The starting design is a nanobody of 119 residues, directed against an ArsR-family regulatory protein from Aliicoccus persicus. All structures and changes in binding described here are computational predictions, and none has been observed experimentally.

Target sequence: MKKCLIINDIDVLKSVSNPFRLDLIRRLFIEPKTGQMLADEMQLPRSKIHYHLNILITHGIIKICYEKKIKNIIHKYYAPTAQSLAVDEQILNYAINKQRKRHEP

Starting design: QVKLQESGGGLVQPGGSLRLSCASSVPVRYIVSPGWYRQAPGKQRELVAGILLVRGKNYADSVKGRFTISRDDAKNTVFLQMNSLTTEDTAVYYCNALLLVDDDIDSYWGQGTQVTVSS

Computed backbone of the complex, before any changes:
């Protein structure tokens, strides 16, 4: 497992900075969870949860790490691809040091 | 809109401790990368401590082992615990939050709190 995943793409950063997807990521950093577990925790439909999980998989933020067969039903557990997640230093420094636009009429 | 307010600064003797607080008008759990920065007279603003997007913290070499950044989602506050202070820690300390607002990633600053370490 990678120690730290650096987000160096602004579109990926915007996507994972969405409060809902950030909440999903933070929950999965606690322990691996199924879509049903996340749906129960957040009181949302499974389909909505899976929509966002698929986005995070596409970004490489999470993966299916484990499958468990219970009563002939396969339960997919999602987990982060790294131990921590960080913003690229150049993006972070730009955002922190940029000045606000001029206030000219 | 997004508002950050620092508190907890003041005058302290060398070897002393202070705890800085940064109260946020938005939920702290929405902050992508909260951080504390400082600026001493005649110097550039520098990173003191930051929390990575998820799990992990980053500290300036000069404060490692002495300072601890933390966040409390229930209190909607980011903290900086400052121990074993020296005169070189004298500065205005600023809270910064990286947030997604209106489909744009921007940082937001508080107004700062003065920390003075002196005999």
């Amino acid at each position: 497992m990678k120690k730290c995943l650096i987000i160096n793409d602004i579109d990926v950063l915007k996507s994972v900075s969405n409060p809902f997807r950030l909440d999903l990521i933070r929950r999965l950093f606690i322990e691996p969870k199924t879509g049903q577990m996340l749906a129960d925790e957040m009181q949302l439909p499974r389909s909505k949860i899976h929509y966002h999980l698929n986005i995070l998989i596409t970004h490489g933020i999470i993966k299916i790490c484990y499958e468990k067969k219970i009563k002939n039903i396969i339960h997919k557990y999602y987990a982060p691809t790294a131990q921590s997640l960080a913003v690229d230093e150049q993006i972070l420094n730009y955002a922190i040091n940029k000045q606000r636009k001029r206030h000219e009429p | 809109q997004v508002k950050l307010q620092e508190s907890g600064g003041g005058l302290v003797q060398p070897g002393g401790s202070l705890r800085l607080s940064c109260a946020s008008s938005v939920p702290v759990r929405y902050i992508v990368s909260p951080g504390w920065y400082r600026q001493a007279p005649g110097k550039q603003r520098e990173l003191v401590a930051g929390i990575l997007l998820v799990r992990g913290k980053n500290y300036a070499d000069s404060v490692k082992g002495r300072f601890t950044i933390s966040r409390d989602d229930a209190k909607n506050t980011v903290f900086l615990q400052m121990n074993s202070l020296t005169t070189e820690d004298t500065a205005v300390y600023y809270c910064n939050a990286l947030l997604l607002v209106d489909d744009d990633i921007d940082s937001y600053w508080g107004q700062g709190t003065q920390v003075t370490v002196s005999s």

Residues are numbered sequentially along each chain, without an antibody numbering scheme. In CDR2, binder L53 and V54 form backbone hydrogen bonds with L85 of a target strand, while binder R55 lies against target F29 and S84. The backbones of binder R29, I31 and L53 hydrogen-bond to target R26. CDR3 covers the target helix bearing I10, L13, K14 and S17, and binder Y37, S107 and W109 surround target I96 on another helix. This is the first working design against which edits are judged.

## Candidate 1: D106Q

Compared with the working design, D106Q is predicted to bind equally well. Binder D106, in CDR3, forms a salt bridge with target K98, whereas the neutral glutamine only grazes target Q99. The bridge may be worth little, or its loss may be offset by new packing of binder L98 on target A95 and I96.

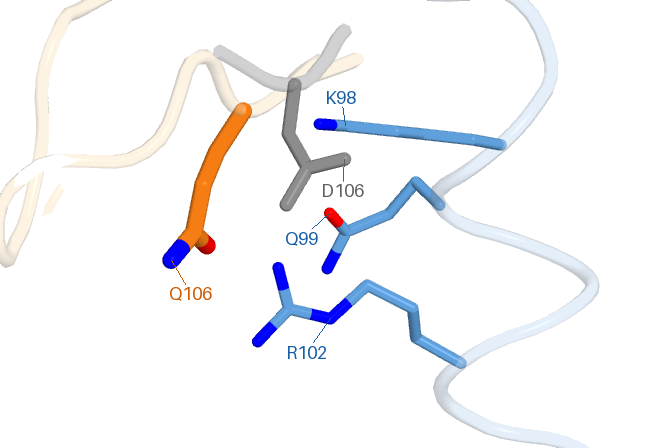
D106Q with target K98, Q99 and R102; in the close-ups, the old side chain is gray, the new one orange and the target's residues blue. Here and below, any dashes link polar atoms that lie close in one sampled model; the text counts only contacts that most of the models share.

## Candidate 2: I105V

The result for I105V is that predicted binding holds steady. Binder I105, in CDR3, rests on target I10, L13 and K14. Valine, one carbon smaller, keeps the last two but no longer reaches I10, which suggests that this edge of the hydrophobic patch is dispensable.

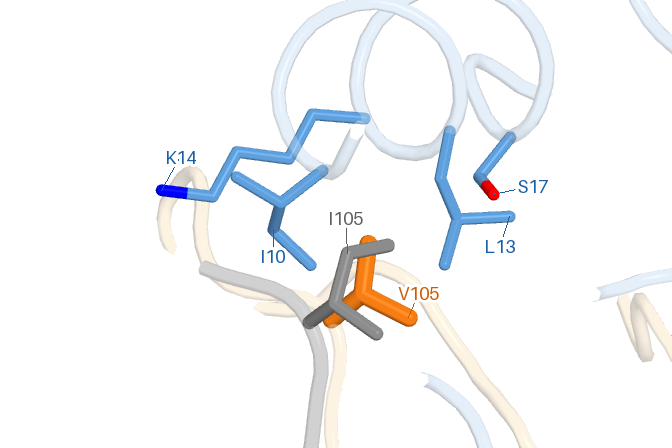
I105V beside target I10, L13, K14 and S17.

## Candidate 3: R55I

R55I looks like a step backward in predicted binding. Isoleucine preserves the packing on target F29 and S84 but cannot reproduce the arginine's hydrogen bond to the F29 backbone. That loss may contribute, as may the loss of packing between neighbouring binder V54 and target R26, although the latter also occurs in both preceding candidates without penalty.

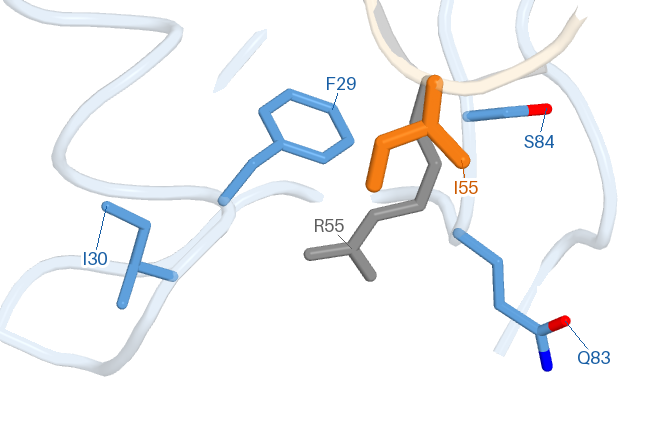
R55I near target F29, I30, Q83 and S84.

## Candidate 4: V54L

Set against the working design, V54L is predicted to bind more weakly. Leucine retains the valine's contacts with target R26, F29 and L85 and adds I25, but binder L53 loses its backbone hydrogen bond to R26. The larger hydrophobic side chain may displace the loop enough to cost more than the extra packing returns.

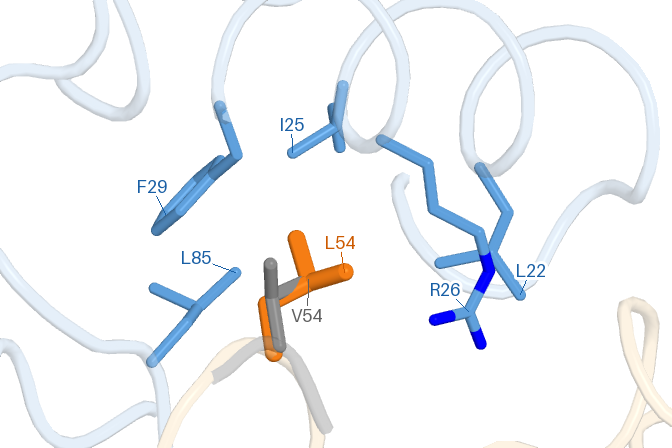
V54L among target L22, I25, R26, F29 and L85.

## Candidate 5: D103E

For D103E, the conclusion is that modelled binding stays level. Binder D103, in CDR3, has a backbone hydrogen bond to target K14. Glutamate keeps the negative charge but makes only marginal contact with that lysine, so the bond appears to contribute little.

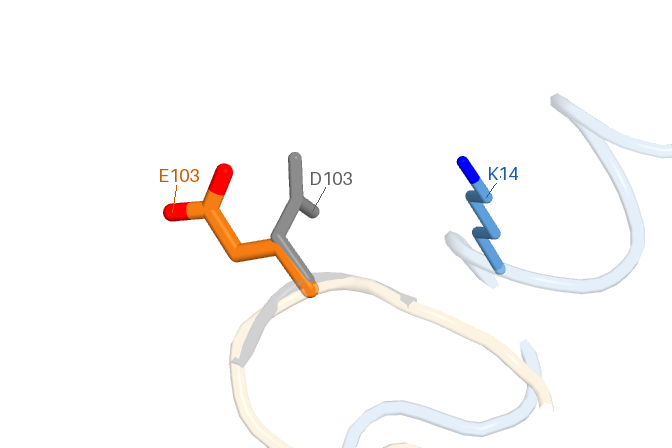
D103E next to target K14.

## Candidate 6: L100F

L100F appears to make no real difference to predicted binding. Binder L100, in CDR3, packs against target K14 and S17, and the aromatic ring extends this coverage to N18 and P19. Binder D103 meanwhile loses its hydrogen bond to K14. The site seems to have room for a ring without rewarding it.

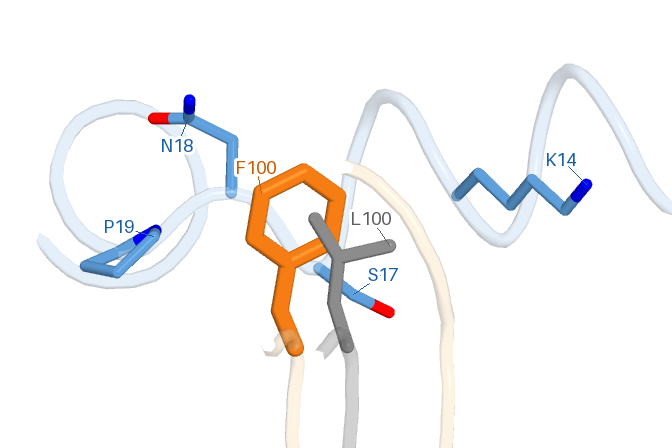
L100F with target K14, S17, N18 and P19.

## Candidate 7: D106E

In comparison with the working design, D106E has equivalent predicted binding. Despite keeping its charge, the longer side chain gives up the salt bridge to target K98 and merely brushes target R100, while binder D104 gains a bridge to target K14. Two substitutions have now removed the K98 pairing at no net cost, suggesting that it is optional.

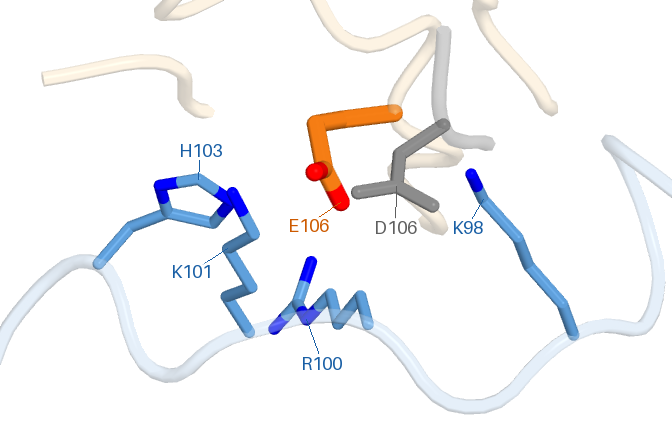
D106E near target K98, R100, K101 and H103.

## Candidate 8: N96D

With N96D, predicted binding deteriorates sharply. Binder N96, at the base of CDR3, has only slight contact with target I96, and the variant cannot be placed reliably on the target. A negative charge beside this hydrophobic surface may be costly to shield from water, but there are no modelled contacts to confirm that.

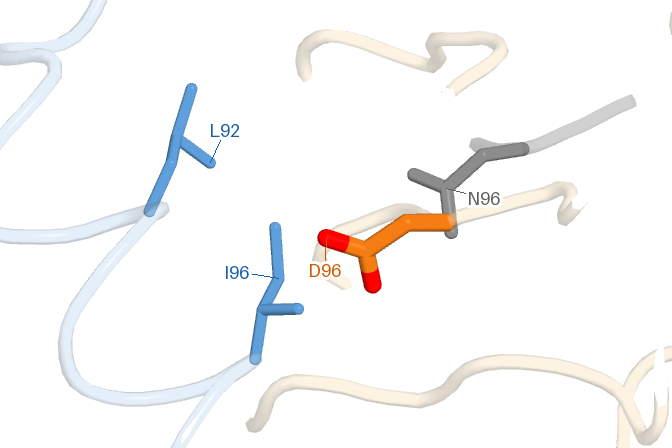
N96D with target L92 and I96.

## Candidate 9: S33K, L52I, R55Y and L100W

Together, S33K, L52I, R55Y and L100W amount to a setback in predicted binding. In the binder, K33 gains packing on target L92 and I96, I52 shifts from target A86 to V87 and L92, and W100 hydrogen-bonds to the backbone of target K14. However, binder Y55 lacks the hydrogen bond to target F29, binder L53 loses its backbone pairing with target L85, and binder Y37 leaves target I96. These losses may outweigh the gains, though no single edit can be blamed.

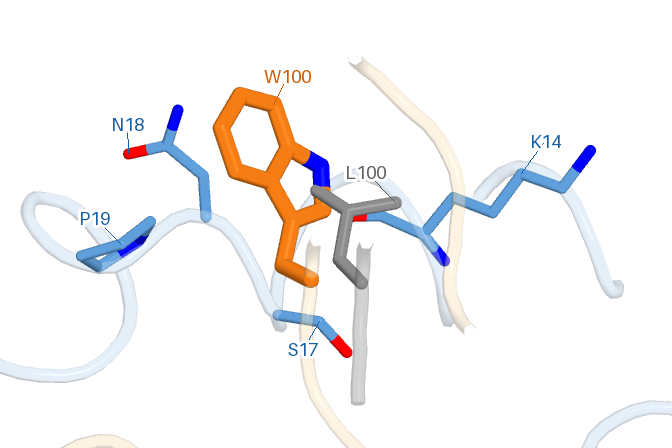
L100W beside target K14, S17, N18 and P19.

## Candidate 10: S33D, L100I, D104Y and D106F

Judged against the working design, the combination of S33D, L100I, D104Y and D106F is predicted to bind far worse. No dependable complex emerges. The edits put a charge in CDR1 near hydrophobic target L92, reshape the side chain lying on target K14 and S17, and replace two CDR3 acids near target lysines with aromatic rings. Their effects cannot be separated.

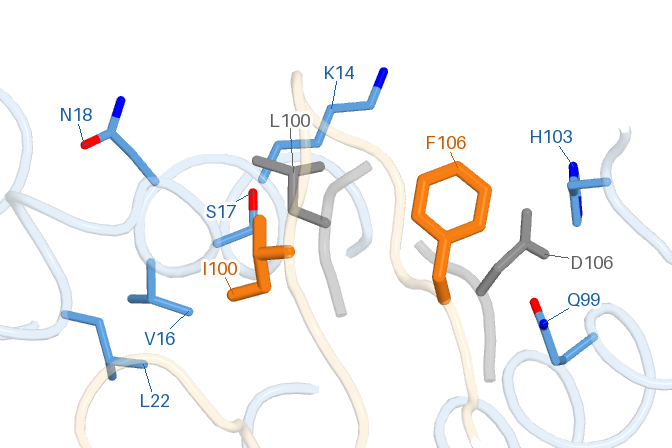
L100I and D106F with target residues including K14, S17, L22, Q99 and H103.

## Candidate 11: V54E

The finding for V54E is that predicted binding is essentially unchanged. Glutamate gives up the valine's packing on target L85 but keeps the backbone bond to it, still contacts target R26 and F29, and adds a salt bridge to R26. Unlike leucine, it leaves the bond between binder L53 and R26 intact, which may explain why this longer side chain is tolerated.

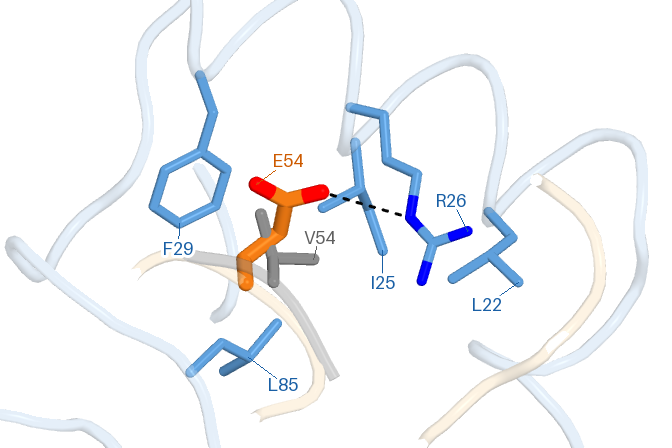
V54E among target L22, I25, R26, F29 and L85.

## Candidate 12: L53R

L53R looks like a large step backward in predicted binding. The original leucine packs on target L85 while its backbone bonds to both L85 and R26; with arginine, no credible binding arrangement is found. A long, positive side chain is probably ill suited to a hydrophobic site so close to target R26.

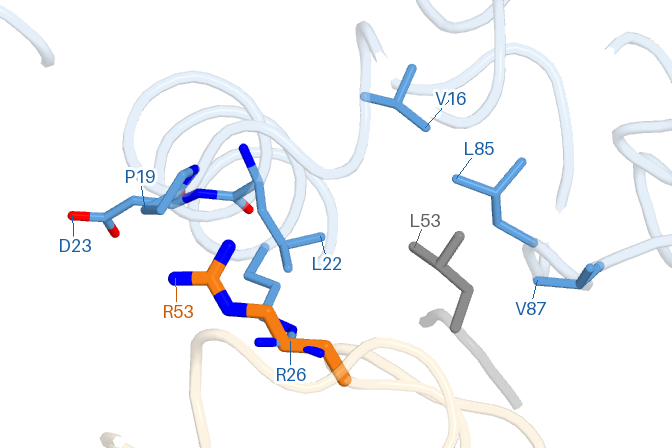
L53R laid onto the earlier design's pose, with target residues including L22, R26, L85 and V87.

## Candidate 13: S33N

Relative to the working design, S33N is predicted to bind about as well. Binder S33, in CDR1, scarcely reaches target L92, whereas asparagine packs against it. A polar amide may gain little from meeting a leucine. The starting sequence remains the working design.

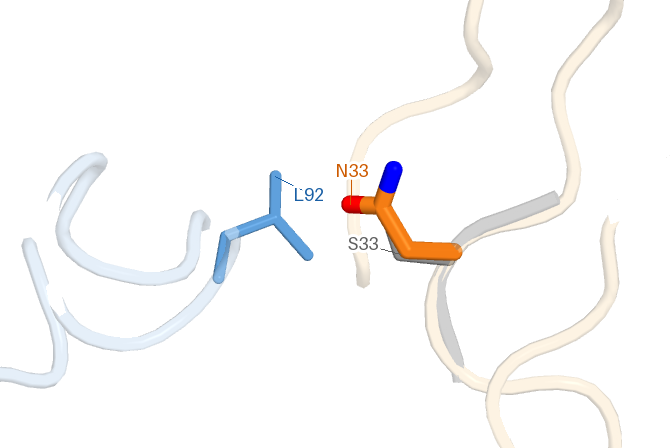
S33N beside target L92.

## Candidate 14: L100T

The outcome for L100T is that predicted binding weakens. The smaller, more polar threonine keeps the contact with target S17 but loses K14, and a new salt bridge between binder R29 and target D23 does not make up the difference. Since leucine and phenylalanine both cover K14, the position seems to need a hydrophobic side chain with sufficient reach.

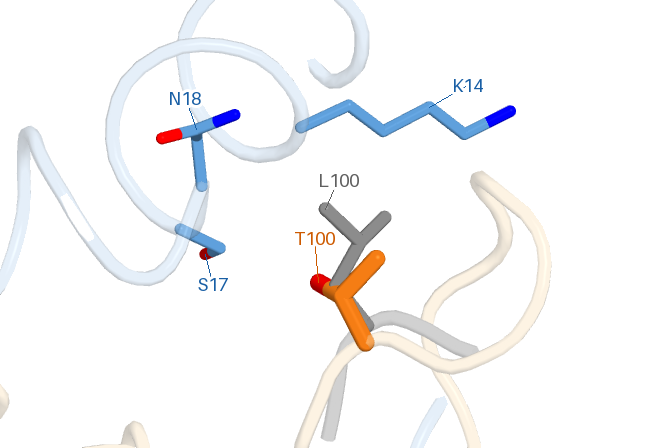
L100T with target K14, S17 and N18.

## Candidate 15: L52K, L53E, L100T and S107T

As a group, L52K, L53E, L100T and S107T mark a severe decline in predicted binding. The model offers no trustworthy pose. Charges replace the two leucines that lie on target A86 and L85, binder position 107 gains a methyl group beside target I96, and L100T is already unfavorable alone. Charging the strand contact is a plausible further cause, but is not isolated here.

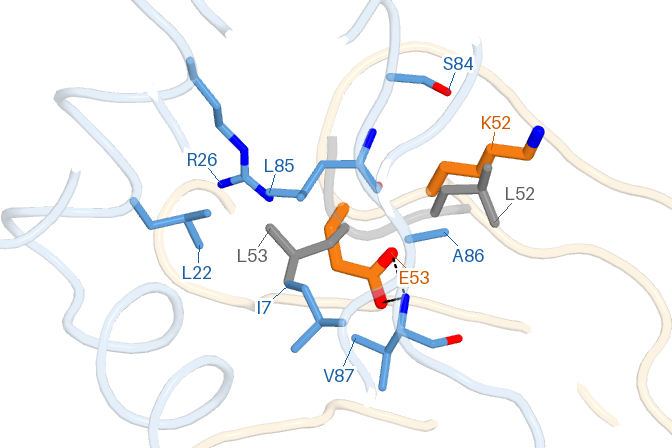
L53E and L52K with target residues including R26, L85, A86 and V87.

## Candidate 16: L53I

Compared with the working design, L53I is predicted to bind better. Isoleucine keeps the backbone bonds to target R26 and L85 and extends the packing from L85 to A86 and V87. Binder L98 also gains contact with target V87. Branching at the beta carbon favors strand conformations, so isoleucine may suit both the backbone pairing and the hydrophobic surface. This candidate becomes the working design.

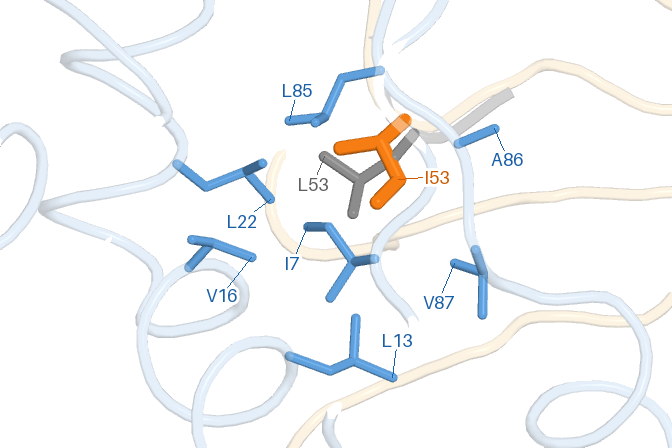
L53I with target residues including L22, L85, A86 and V87.

## Candidate 17: S33T

When S33T is added, predicted binding improves. Serine has no stable target contact in the working design, and threonine only lightly touches target V87 and L92. Binder V32, however, gains a backbone hydrogen bond to target R26. The direct contacts explain little, but the branched side chain may steady CDR1 in a way that asparagine does not. S33T is carried forward with L53I.

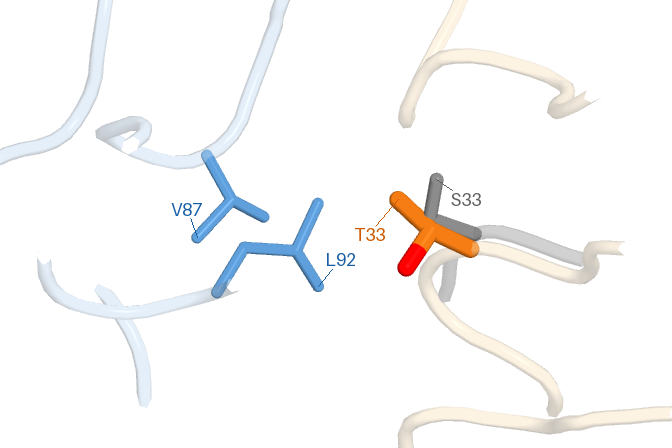
S33T near target V87 and L92.

## Candidate 18: Y30W, R55G, N58K and D106Q

Y30W, R55G, N58K and D106Q together look like an improvement in predicted binding. Binder W30 packs on target P19, as the tyrosine does, and binder K58 forms a salt bridge with target E89 where asparagine has no steady contact. Binder Q106 gives up target K98. Binder G55 sheds the arginine's contacts with target F29, while binder V54 gains packing on target I25 and R26.

Glycine may let CDR2 settle more closely, which isoleucine at position 55 would not permit, and the new salt bridge may also help. Neither can be credited separately, and all four edits are retained.

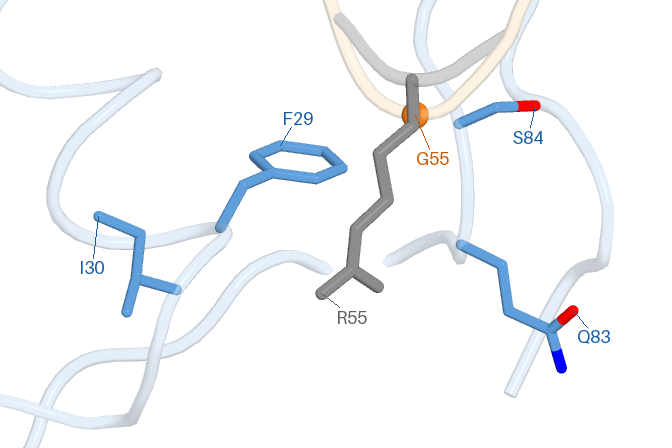
R55G beside target F29, I30, Q83 and S84.

## The final design and the target's preferences

Candidate 18 is the best design overall, carrying Y30W, S33T, L53I, R55G, N58K and D106Q. Its interface is modelled with confidence, and it is predicted to bind far better than the starting design.

Final design: QVKLQESGGGLVQPGGSLRLSCASSVPVRWIVTPGWYRQAPGKQRELVAGILIVGGKKYADSVKGRFTISRDDAKNTVFLQMNSLTTEDTAVYYCNALLLVDDDIQSYWGQGTQVTVSS

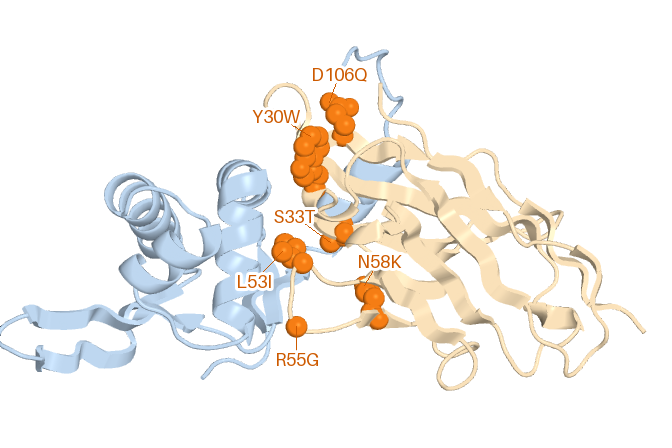
The whole final complex, with the target pale blue, the binder pale orange and the side chains that differ from the start as orange spheres.

The predictions favor a binder that pairs its CDR2 backbone with target L85 and offers backbone hydrogen bonds to target R26. Binder position 53 does best with a branched hydrophobic residue, isoleucine, lying on target L85 and V87. Position 54 accepts valine or glutamate, and position 33 prefers threonine. In CDR3, position 100 needs a sizeable hydrophobic side chain over target K14 and S17, while position 105 takes isoleucine or valine against target L13. Binder Y37, S107 and W109 cover target I96. Tryptophan at binder position 30, glycine at 55 and lysine at 58, facing target E89, are supported only as a group, and the acid at 106 appears expendable.

The predictions argue most strongly against introducing charge beside the hydrophobic surfaces, as with arginine at binder position 53 or aspartate at 96. They also disfavor leucine at 54, isoleucine at 55 and threonine at 100. Extra packing is not enough in itself, and appears to be a poor exchange when it costs the backbone hydrogen bonds of CDR2.